Scientist: The target is a DUF3127 domain-containing protein from Bacteroidota: MFEITGVLKLKKDEQKVSDTFKKREFVLTDNSSNYPQHILFQLTNDRCSRLDEFNPGDGMKVSFFIRGREWQSKEGQIRYFTSLDAWKVERAGEKTSGSDNSSSKAETQTADSLPADEHDDLPF

The starting design is a 65-residue minibinder: SPEELEERAYANMTFFTQIIDVILKENGGDAEAARRDYREAAIREGLSEYLIEQRLEAFDLRVAQ

Here is the predicted structure of the unmutated complex.
């Protein structure tokens, strides 16, 4: 289970994939390191509308799965695809001490035995 | 089981935009050639004819946008 906090940079329009499947992409900027990371996420189906209450510049906490797929071309070459599938988006307080502690606290509340899910020694 | 295959096909729709865009690029933007490649890939995955048709409908919708 993965979480990240950042600033909403871009909301894309909802996109119909099929009669029964739709998605909505958004970009989160993570400024926690020396170089800002602009990370593409997607919401699917009923979750797409959860972006409606956010605007670019808002602080967000995103809970997501890392999904991956192998795909083989007709020539036999194999490609790998990765997607970051958000299942929860929450407003993050703007640079308040409580907001930073809430992110750590939410991790702790979820699983006391796994307080360091985002540490390097726990690959997910 | 048929339910497991449908759940797999639904989950794979998560990647459809990325895969379709790559297939189009590999075929130089030739949508007809890309469509054939996408169909052949679905056959190699062992998808039912019904699920292959759903994949192709999504392909056509992507190209039309």
């Amino acid at each position: 289970m993965f979480e990240i906090t950042g600033v909403l940079k871009l909301k894309k329009d909802e996109q119909k994939v099929s009669d029964t499947f739709k998605k909505r992409e958004f970009v989160l900027t993570d400024n926690s390191s020396n170089y800002p990371q602009h990370i593409l996420f997607q919401l699917t189906n009923d979750r797409c509308s959860r972006l409606d209450e956010f605007n670019p510049g808002d602080g967000m906490k995103v809970s997501f799965f890392i999904r991956g797929r192998e795909w083989q071309s007709k020539e036999g070459q194999i490609r790998y695809f990765t997607s970051l599938d958000a299942w929860k988006v929450e407003r993050a307080g703007e640079k308040t001490s409580g907001s930073d502690n809430s992110s750590s606290k939410a991790e702790t509340q979820t699983a006391d035995s796994l307080p360091a899910d985002e540490h390097d020694d726990l690959p997910f | 089981s048929p339910e497991e295959l449908e759940e797999r096909a639904y989950a794979n729709m998560t990647f459809f935009t990325q895969i379709i865009d790559v297939i189009l690029k590999e075929n130089g933007g030739d949508a007809e050639a890309a469509r054939r490649d996408y169909r052949e890939a679905a056959i190699r995955e062992g998808l039912s004819e019904y699920l292959i048709e759903q994949r192709l409908e999504a392909f056509d919708l992507r190209v039309a946008q």

How does it sit?

Colleague: Every structure and binding outcome here is computed rather than measured. The binder lays helix 1 across the target's strands, with Phe15 against target Arg67 to Arg69 and Phe81 to Ser83. Helix 2 reaches target Trp71 and Lys74, while helix 3 and the tail meet target Gln15 to Ser18.

Scientist: What does p.Ile23Trp do to the binder?

Colleague: It is predicted to bind worse. Ile23 rests against target Trp71 in helix 1, and with tryptophan there is no reliable pose. The larger ring may not fit.

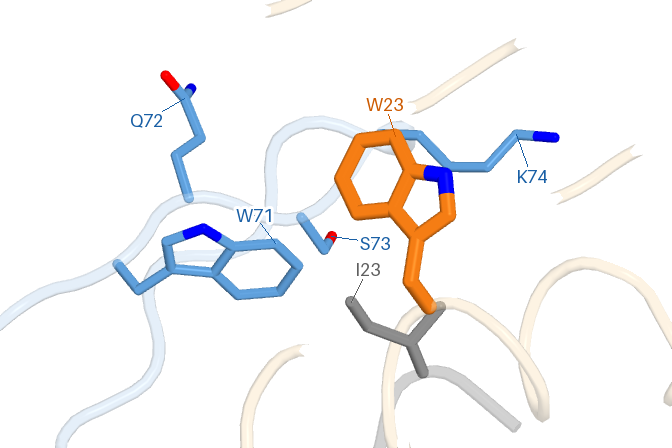
p.Ile23Trp beside target Trp71, with the old side chain gray, the new one orange and target residues blue. These views use one predicted model apiece and draw its polar contacts as dashes; the description keeps to bonds found in a majority of the models.

Scientist: And p.Thr14Ser, in the same helix?

Colleague: Predicted affinity is about unchanged. Thr14 touches target Gln42, whereas serine hydrogen-bonds to target Asp85 in a shifted pose, apparently an even trade.

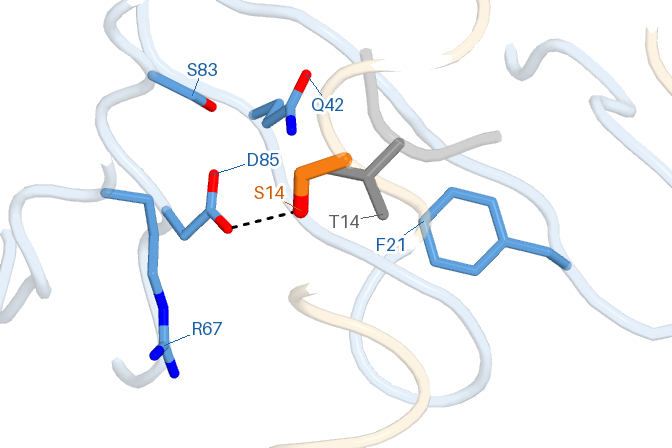
p.Thr14Ser with target Gln42 and Asp85.

Scientist: What about p.Met13Tyr?

Colleague: The design is predicted to bind about as well as the parent, our best so far. Tyrosine keeps methionine's contact with target Phe21 and adds Val17 and Ser18, but the broader contact brings no clear gain.

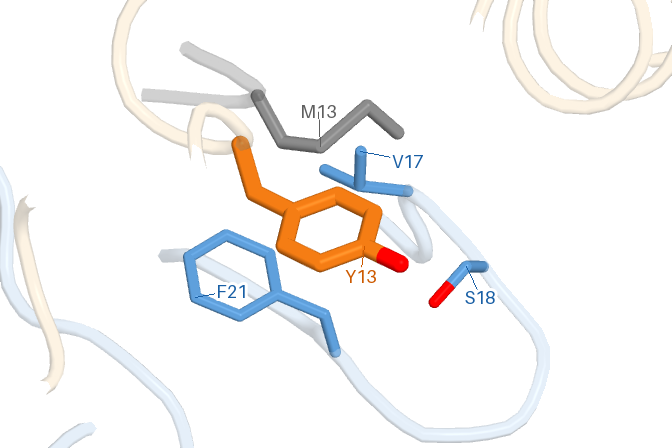
p.Met13Tyr with target Val17, Ser18 and Phe21.

Scientist: How does p.Gln65Leu fare, at the tail?

Colleague: It is less likely to bind, by the model. Gln65 hydrogen-bonds to target Gln15 and the Lys16 backbone. Leucine's side chain cannot do that, which may explain why no dependable pose emerges.

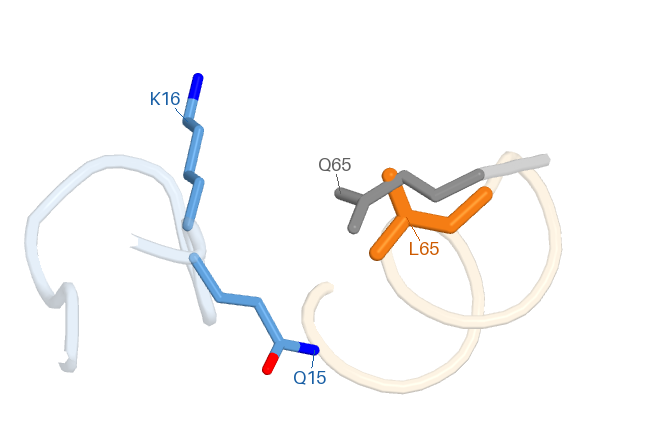
p.Gln65Leu with target Gln15 and Lys16.

Scientist: Suppose we combine p.Gln18Leu, p.Arg44Tyr and p.Glu45Tyr.

Colleague: Predicted affinity decreases sharply. In the parent, Gln18 lies against target Phe81, while in helix 2 Arg44 hydrogen-bonds to the target's Gln72 backbone and Glu45 forms a salt bridge with target Arg69. The variant has no trustworthy pose, and the blame cannot be divided.

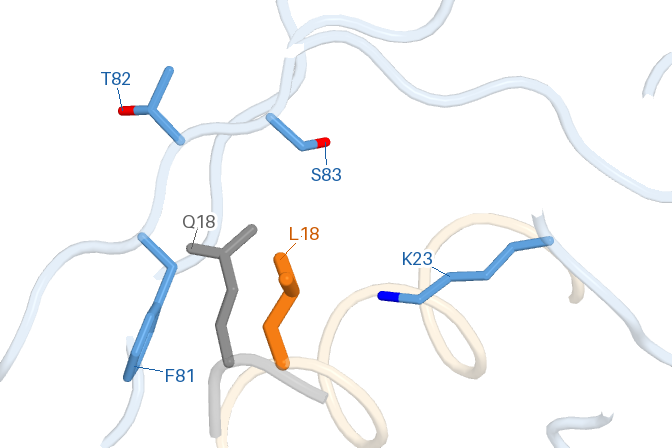
p.Gln18Leu near target Phe81, with the variant laid onto the parent's pose.

Scientist: What happens with p.Ile19Arg?

Colleague: The design is predicted to bind more weakly. Ile19, in helix 1, nestles against target Arg69, Trp71 and Phe81. Arginine leaves the pose uncertain, plausibly because it brings length and positive charge into a snug site beside another arginine.

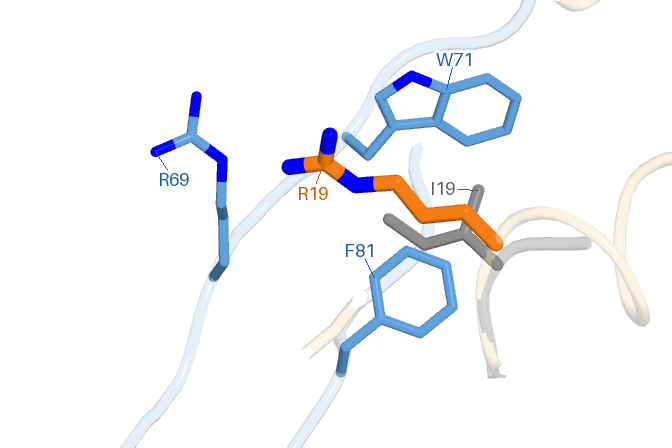
p.Ile19Arg with target Arg69, Trp71 and Phe81.

Scientist: And p.Ala11Asp?

Colleague: This design is predicted to bind better and becomes the parent. Ala11, in helix 1, has no steady contact, but aspartate forms a salt bridge with target Arg67. The pose shifts too: binder Thr14 gains a hydrogen bond to target Asp85, and binder Arg55 no longer sits near the like charge of target Arg69. Better charge matching probably helps.

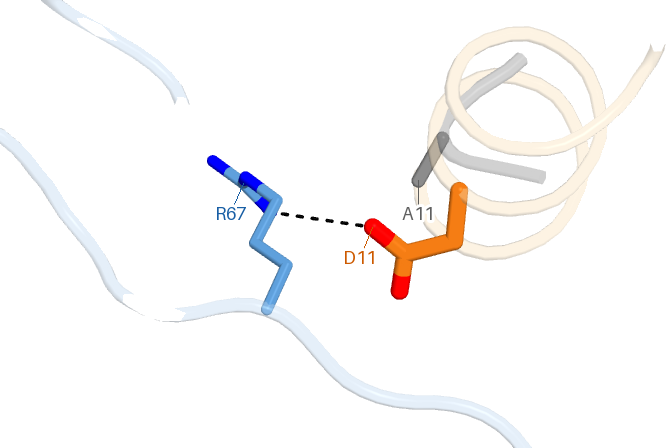
p.Ala11Asp with target Arg67.

Scientist: What of p.Phe15Met, p.Ile19Trp and p.Ala58Ser together?

Colleague: They make the design far less likely to bind, by the model, and no convincing pose remains. Phe15 and Ile19 both meet target Arg69 and Phe81, and Ala58 in helix 3 touches target Ser18. Reshaping the central packing is a likely cause, though no mutation is isolated.

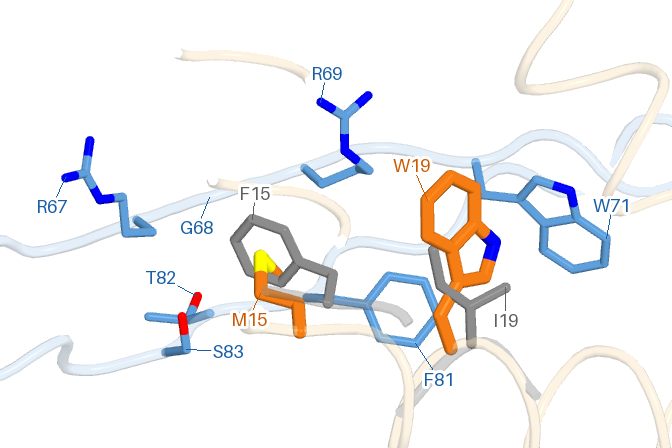
p.Phe15Met and p.Ile19Trp with target Arg67, Arg69, Trp71 and Phe81.

Scientist: And p.Ala58Leu alone?

Colleague: Predicted affinity stays about level, so the parent stands. Leucine touches target Ser18 just as alanine does, suggesting spare room here. Elsewhere, binder Glu45 gains a hydrogen bond to target Trp71, while binder Thr14 loses its bond to target Asp85.

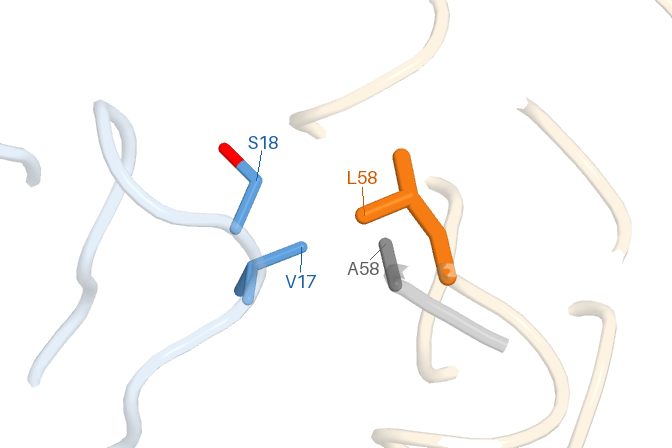
p.Ala58Leu with target Val17 and Ser18.

Scientist: Does p.Glu45Asp change anything?

Colleague: It is predicted to bind much like the parent, which we keep. The shorter acid still pairs with target Arg69, so charge may matter more than reach. Binder Thr14 again loses its bond to target Asp85, at no evident cost.

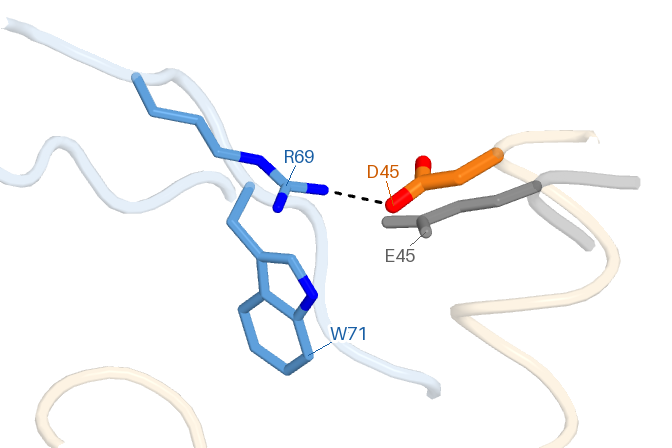
p.Glu45Asp with target Arg69 and Trp71.

Scientist: How about p.Thr14Ile, p.Val22Phe and p.Asp37Glu?

Colleague: Predicted affinity increases, and all three carry forward. Ile14 gives up threonine's side-chain hydrogen bonds, keeps the backbone bond to target Gln42 and leans on target Arg67. Phe22, in helix 1, adds target Trp71 to valine's contacts with Arg79 and Phe81. Glu37, in helix 2, swaps a salt bridge with target Lys74 for a bond to its backbone. Binder Glu26 loses its salt bridge with target Arg79. Added nonpolar packing may outweigh the losses, but the credit belongs to the set.

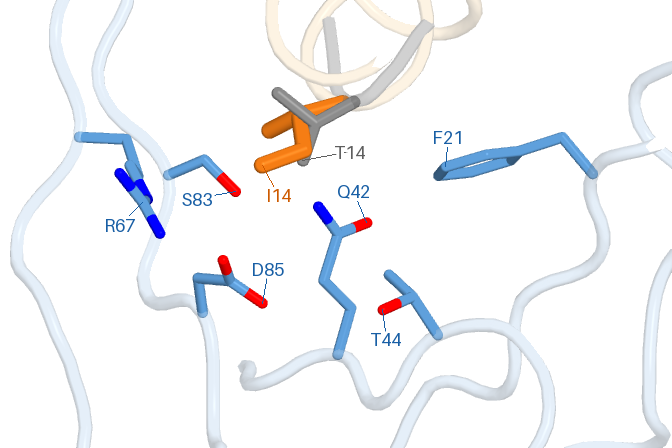
p.Thr14Ile with target Gln42, Arg67 and Asp85.

Scientist: What does p.Phe15Thr do?

Colleague: It is predicted to bind worse. Threonine retains target Arg69 and Phe81 but loses Arg67, Gly68, Thr82 and Ser83. New polar contacts, including one from binder Gln18 to target Ser83, apparently cannot replace the ring's broad coverage.

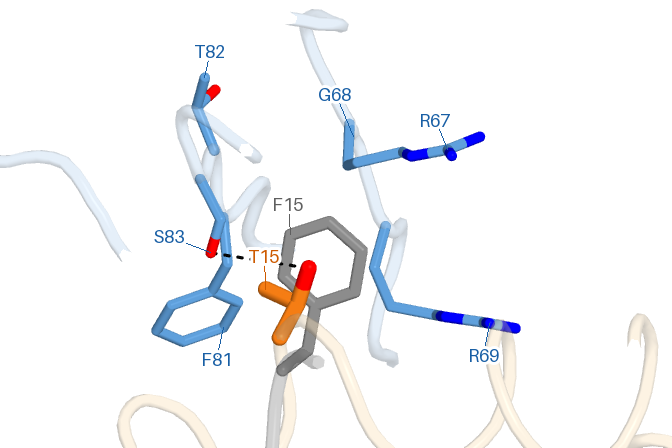
p.Phe15Thr with target Arg67 to Arg69 and Phe81 to Ser83.

Scientist: And p.Leu5Ser with p.Met13Tyr and p.Ile14Gln?

Colleague: That combination is predicted to bind more weakly. Position 5 has no steady contact either way, Tyr13 again spreads onto target Val17 and Ser18, and Gln14 keeps isoleucine's contacts. Binder Tyr10, however, loses its hydrogen bond to target Asp85 and its packing there and on Thr44. That may be the cost, though which mutation causes it is unclear.

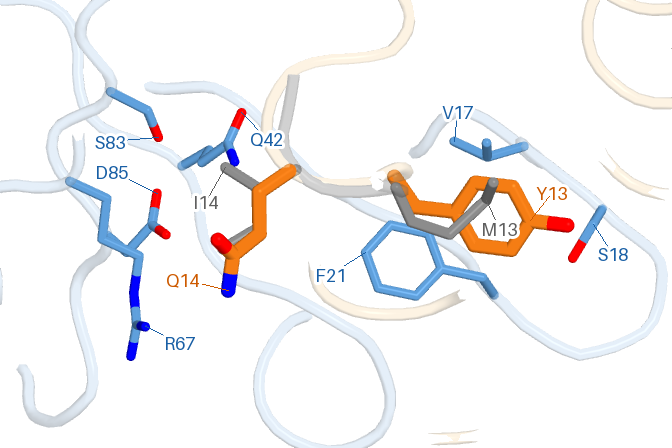
p.Ile14Gln and p.Met13Tyr with target Val17, Phe21, Gln42 and Arg67.

Scientist: What about p.Met13Val, p.Ile14Leu and p.Thr17Tyr, all in helix 1?

Colleague: The design is predicted to bind far worse. Val13 adds target Val17, and Leu14 adds target Asp85. Tyr17 replaces threonine's hydrogen bond to target Lys23 with one to Gln15, and binder Leu61 comes off target Lys16. Tyrosine's bulk could be disruptive, but these contacts do not readily explain so large a drop.

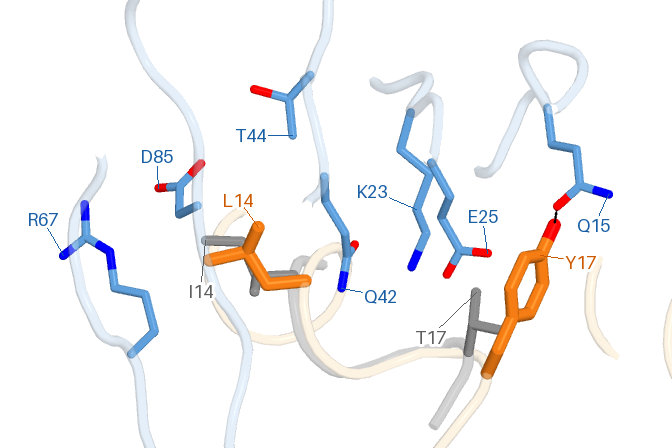
p.Ile14Leu and p.Thr17Tyr with target Gln15, Lys23, Arg67 and Asp85.

Scientist: Take p.Tyr10Trp, p.Glu37Asp and p.Leu61Thr.

Colleague: Predicted affinity decreases. Trp10 keeps target Phe21 but loses the packing and hydrogen bonds that tyrosine makes with Thr44 and Asp85. Asp37 restores the salt bridge to target Lys74 in place of the backbone bond, and Thr61 only grazes target Lys16, where leucine sits against it. Any of these could contribute.

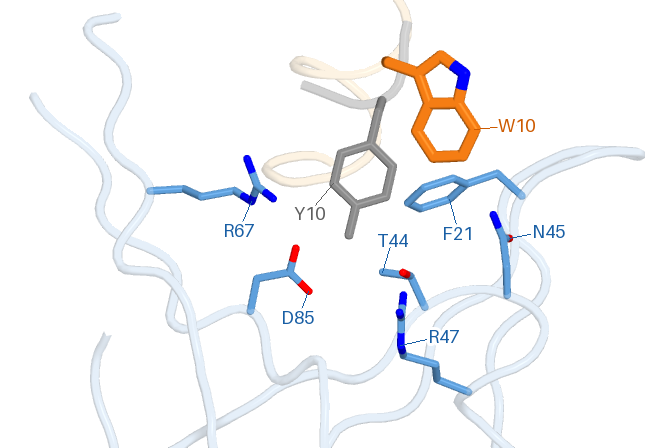
p.Tyr10Trp with target Phe21, Thr44 and Asp85.

Scientist: And p.Met13Phe, p.Glu37Ala and p.Glu45Asp?

Colleague: By the model, this design is less likely to bind. Phe13 touches target Val17 as well as Phe21, and Asp45 keeps the bridge to target Arg69. Ala37 loses target Lys74 altogether, and binder Tyr10 stops packing against target Asp85. Since p.Glu45Asp is neutral in an earlier parent, the other mutations are likelier causes.

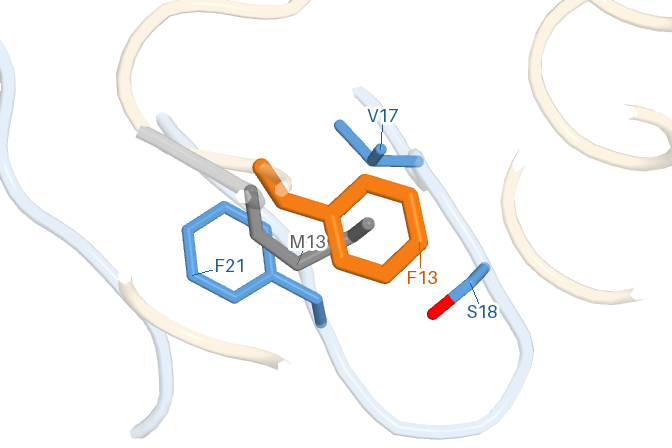
p.Met13Phe with target Val17, Ser18 and Phe21.

Scientist: What comes of p.Asn12Asp?

Colleague: It is predicted to bind more tightly and becomes the parent. Asn12, in helix 1, hydrogen-bonds to target Arg69, and aspartate makes that a salt bridge. The side chains are nearly the same shape, so charge is the likely reason. Binder Thr17 and Ala58 also regain contact with target Val17 and Ser18, respectively.

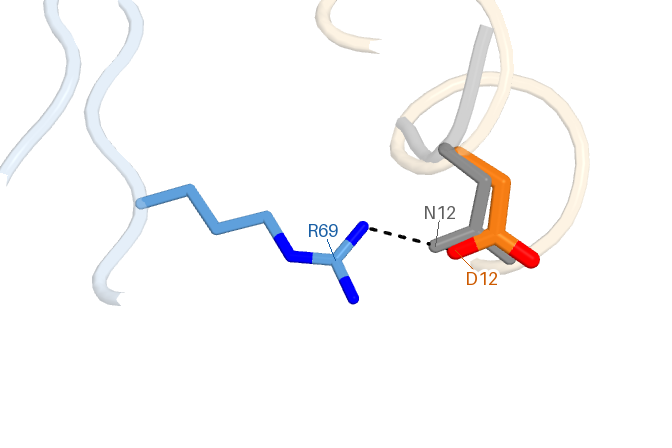
p.Asn12Asp with target Arg69.

Scientist: And p.Ile19Val with p.Gln54Asp and p.Glu57Gln?

Colleague: The design is predicted to bind worse. Val19 keeps target Trp71 and Phe81 but loses Arg69, and binder Phe15 slips off target Arg67 and Gly68. In helix 3, position 54 makes no steady contact before or after, and Gln57 removes a like charge near target Asp19. Looser central packing may outweigh that relief, though the mutations are not separated.

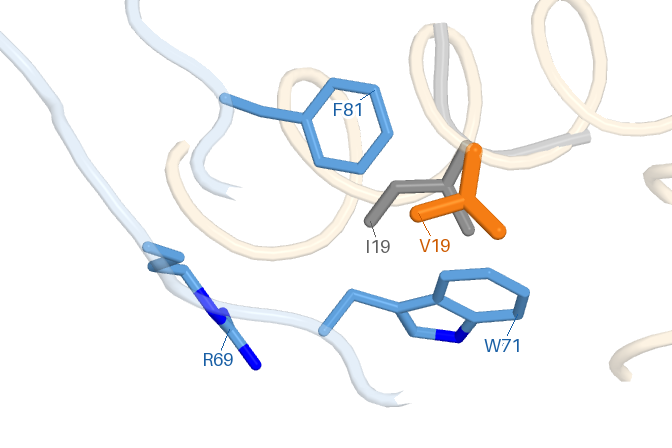
p.Ile19Val with target Arg69, Trp71 and Phe81.

Scientist: Which design comes out best overall?

Colleague: The one carrying p.Ala11Asp, p.Asn12Asp, p.Thr14Ile, p.Val22Phe and p.Asp37Glu. It is predicted to bind far better than the start, with a confidently modelled interface, although Asp11's salt bridge is no longer a steady contact.

Its sequence is: SPEELEERAYDDMIFFTQIIDFILKENGGDAEAARREYREAAIREGLSEYLIEQRLEAFDLRVAQ

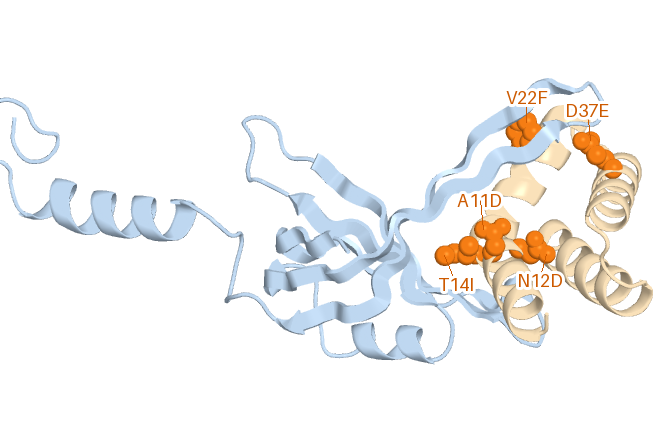
The whole final complex, with the target pale blue, the binder pale orange and side chains that differ from the start as orange spheres.

Scientist: So what does this target want from a binder?

Colleague: The predictions favor a helix with well-fitted nonpolar side chains: Phe15 spanning the strands around target Arg67 and Phe81, and Ile19 and Ile23 against target Trp71. Around that core they favor acids near target Arg67 and Arg69, at binder positions 11, 12 and 45. Ile14, Phe22 and Glu37 are supported as a group.

At the edges, the predictions favor keeping binder Gln65's hydrogen bonding to target Gln15 and, less certainly, Tyr10's to target Thr44 and Asp85 and Thr17's to target Lys23. Tyrosine at 13 and leucine at 58 are tolerated without gain. What to avoid, by the model, is a small side chain at 15, arginine at 19, tryptophan at 23 and leucine at 65.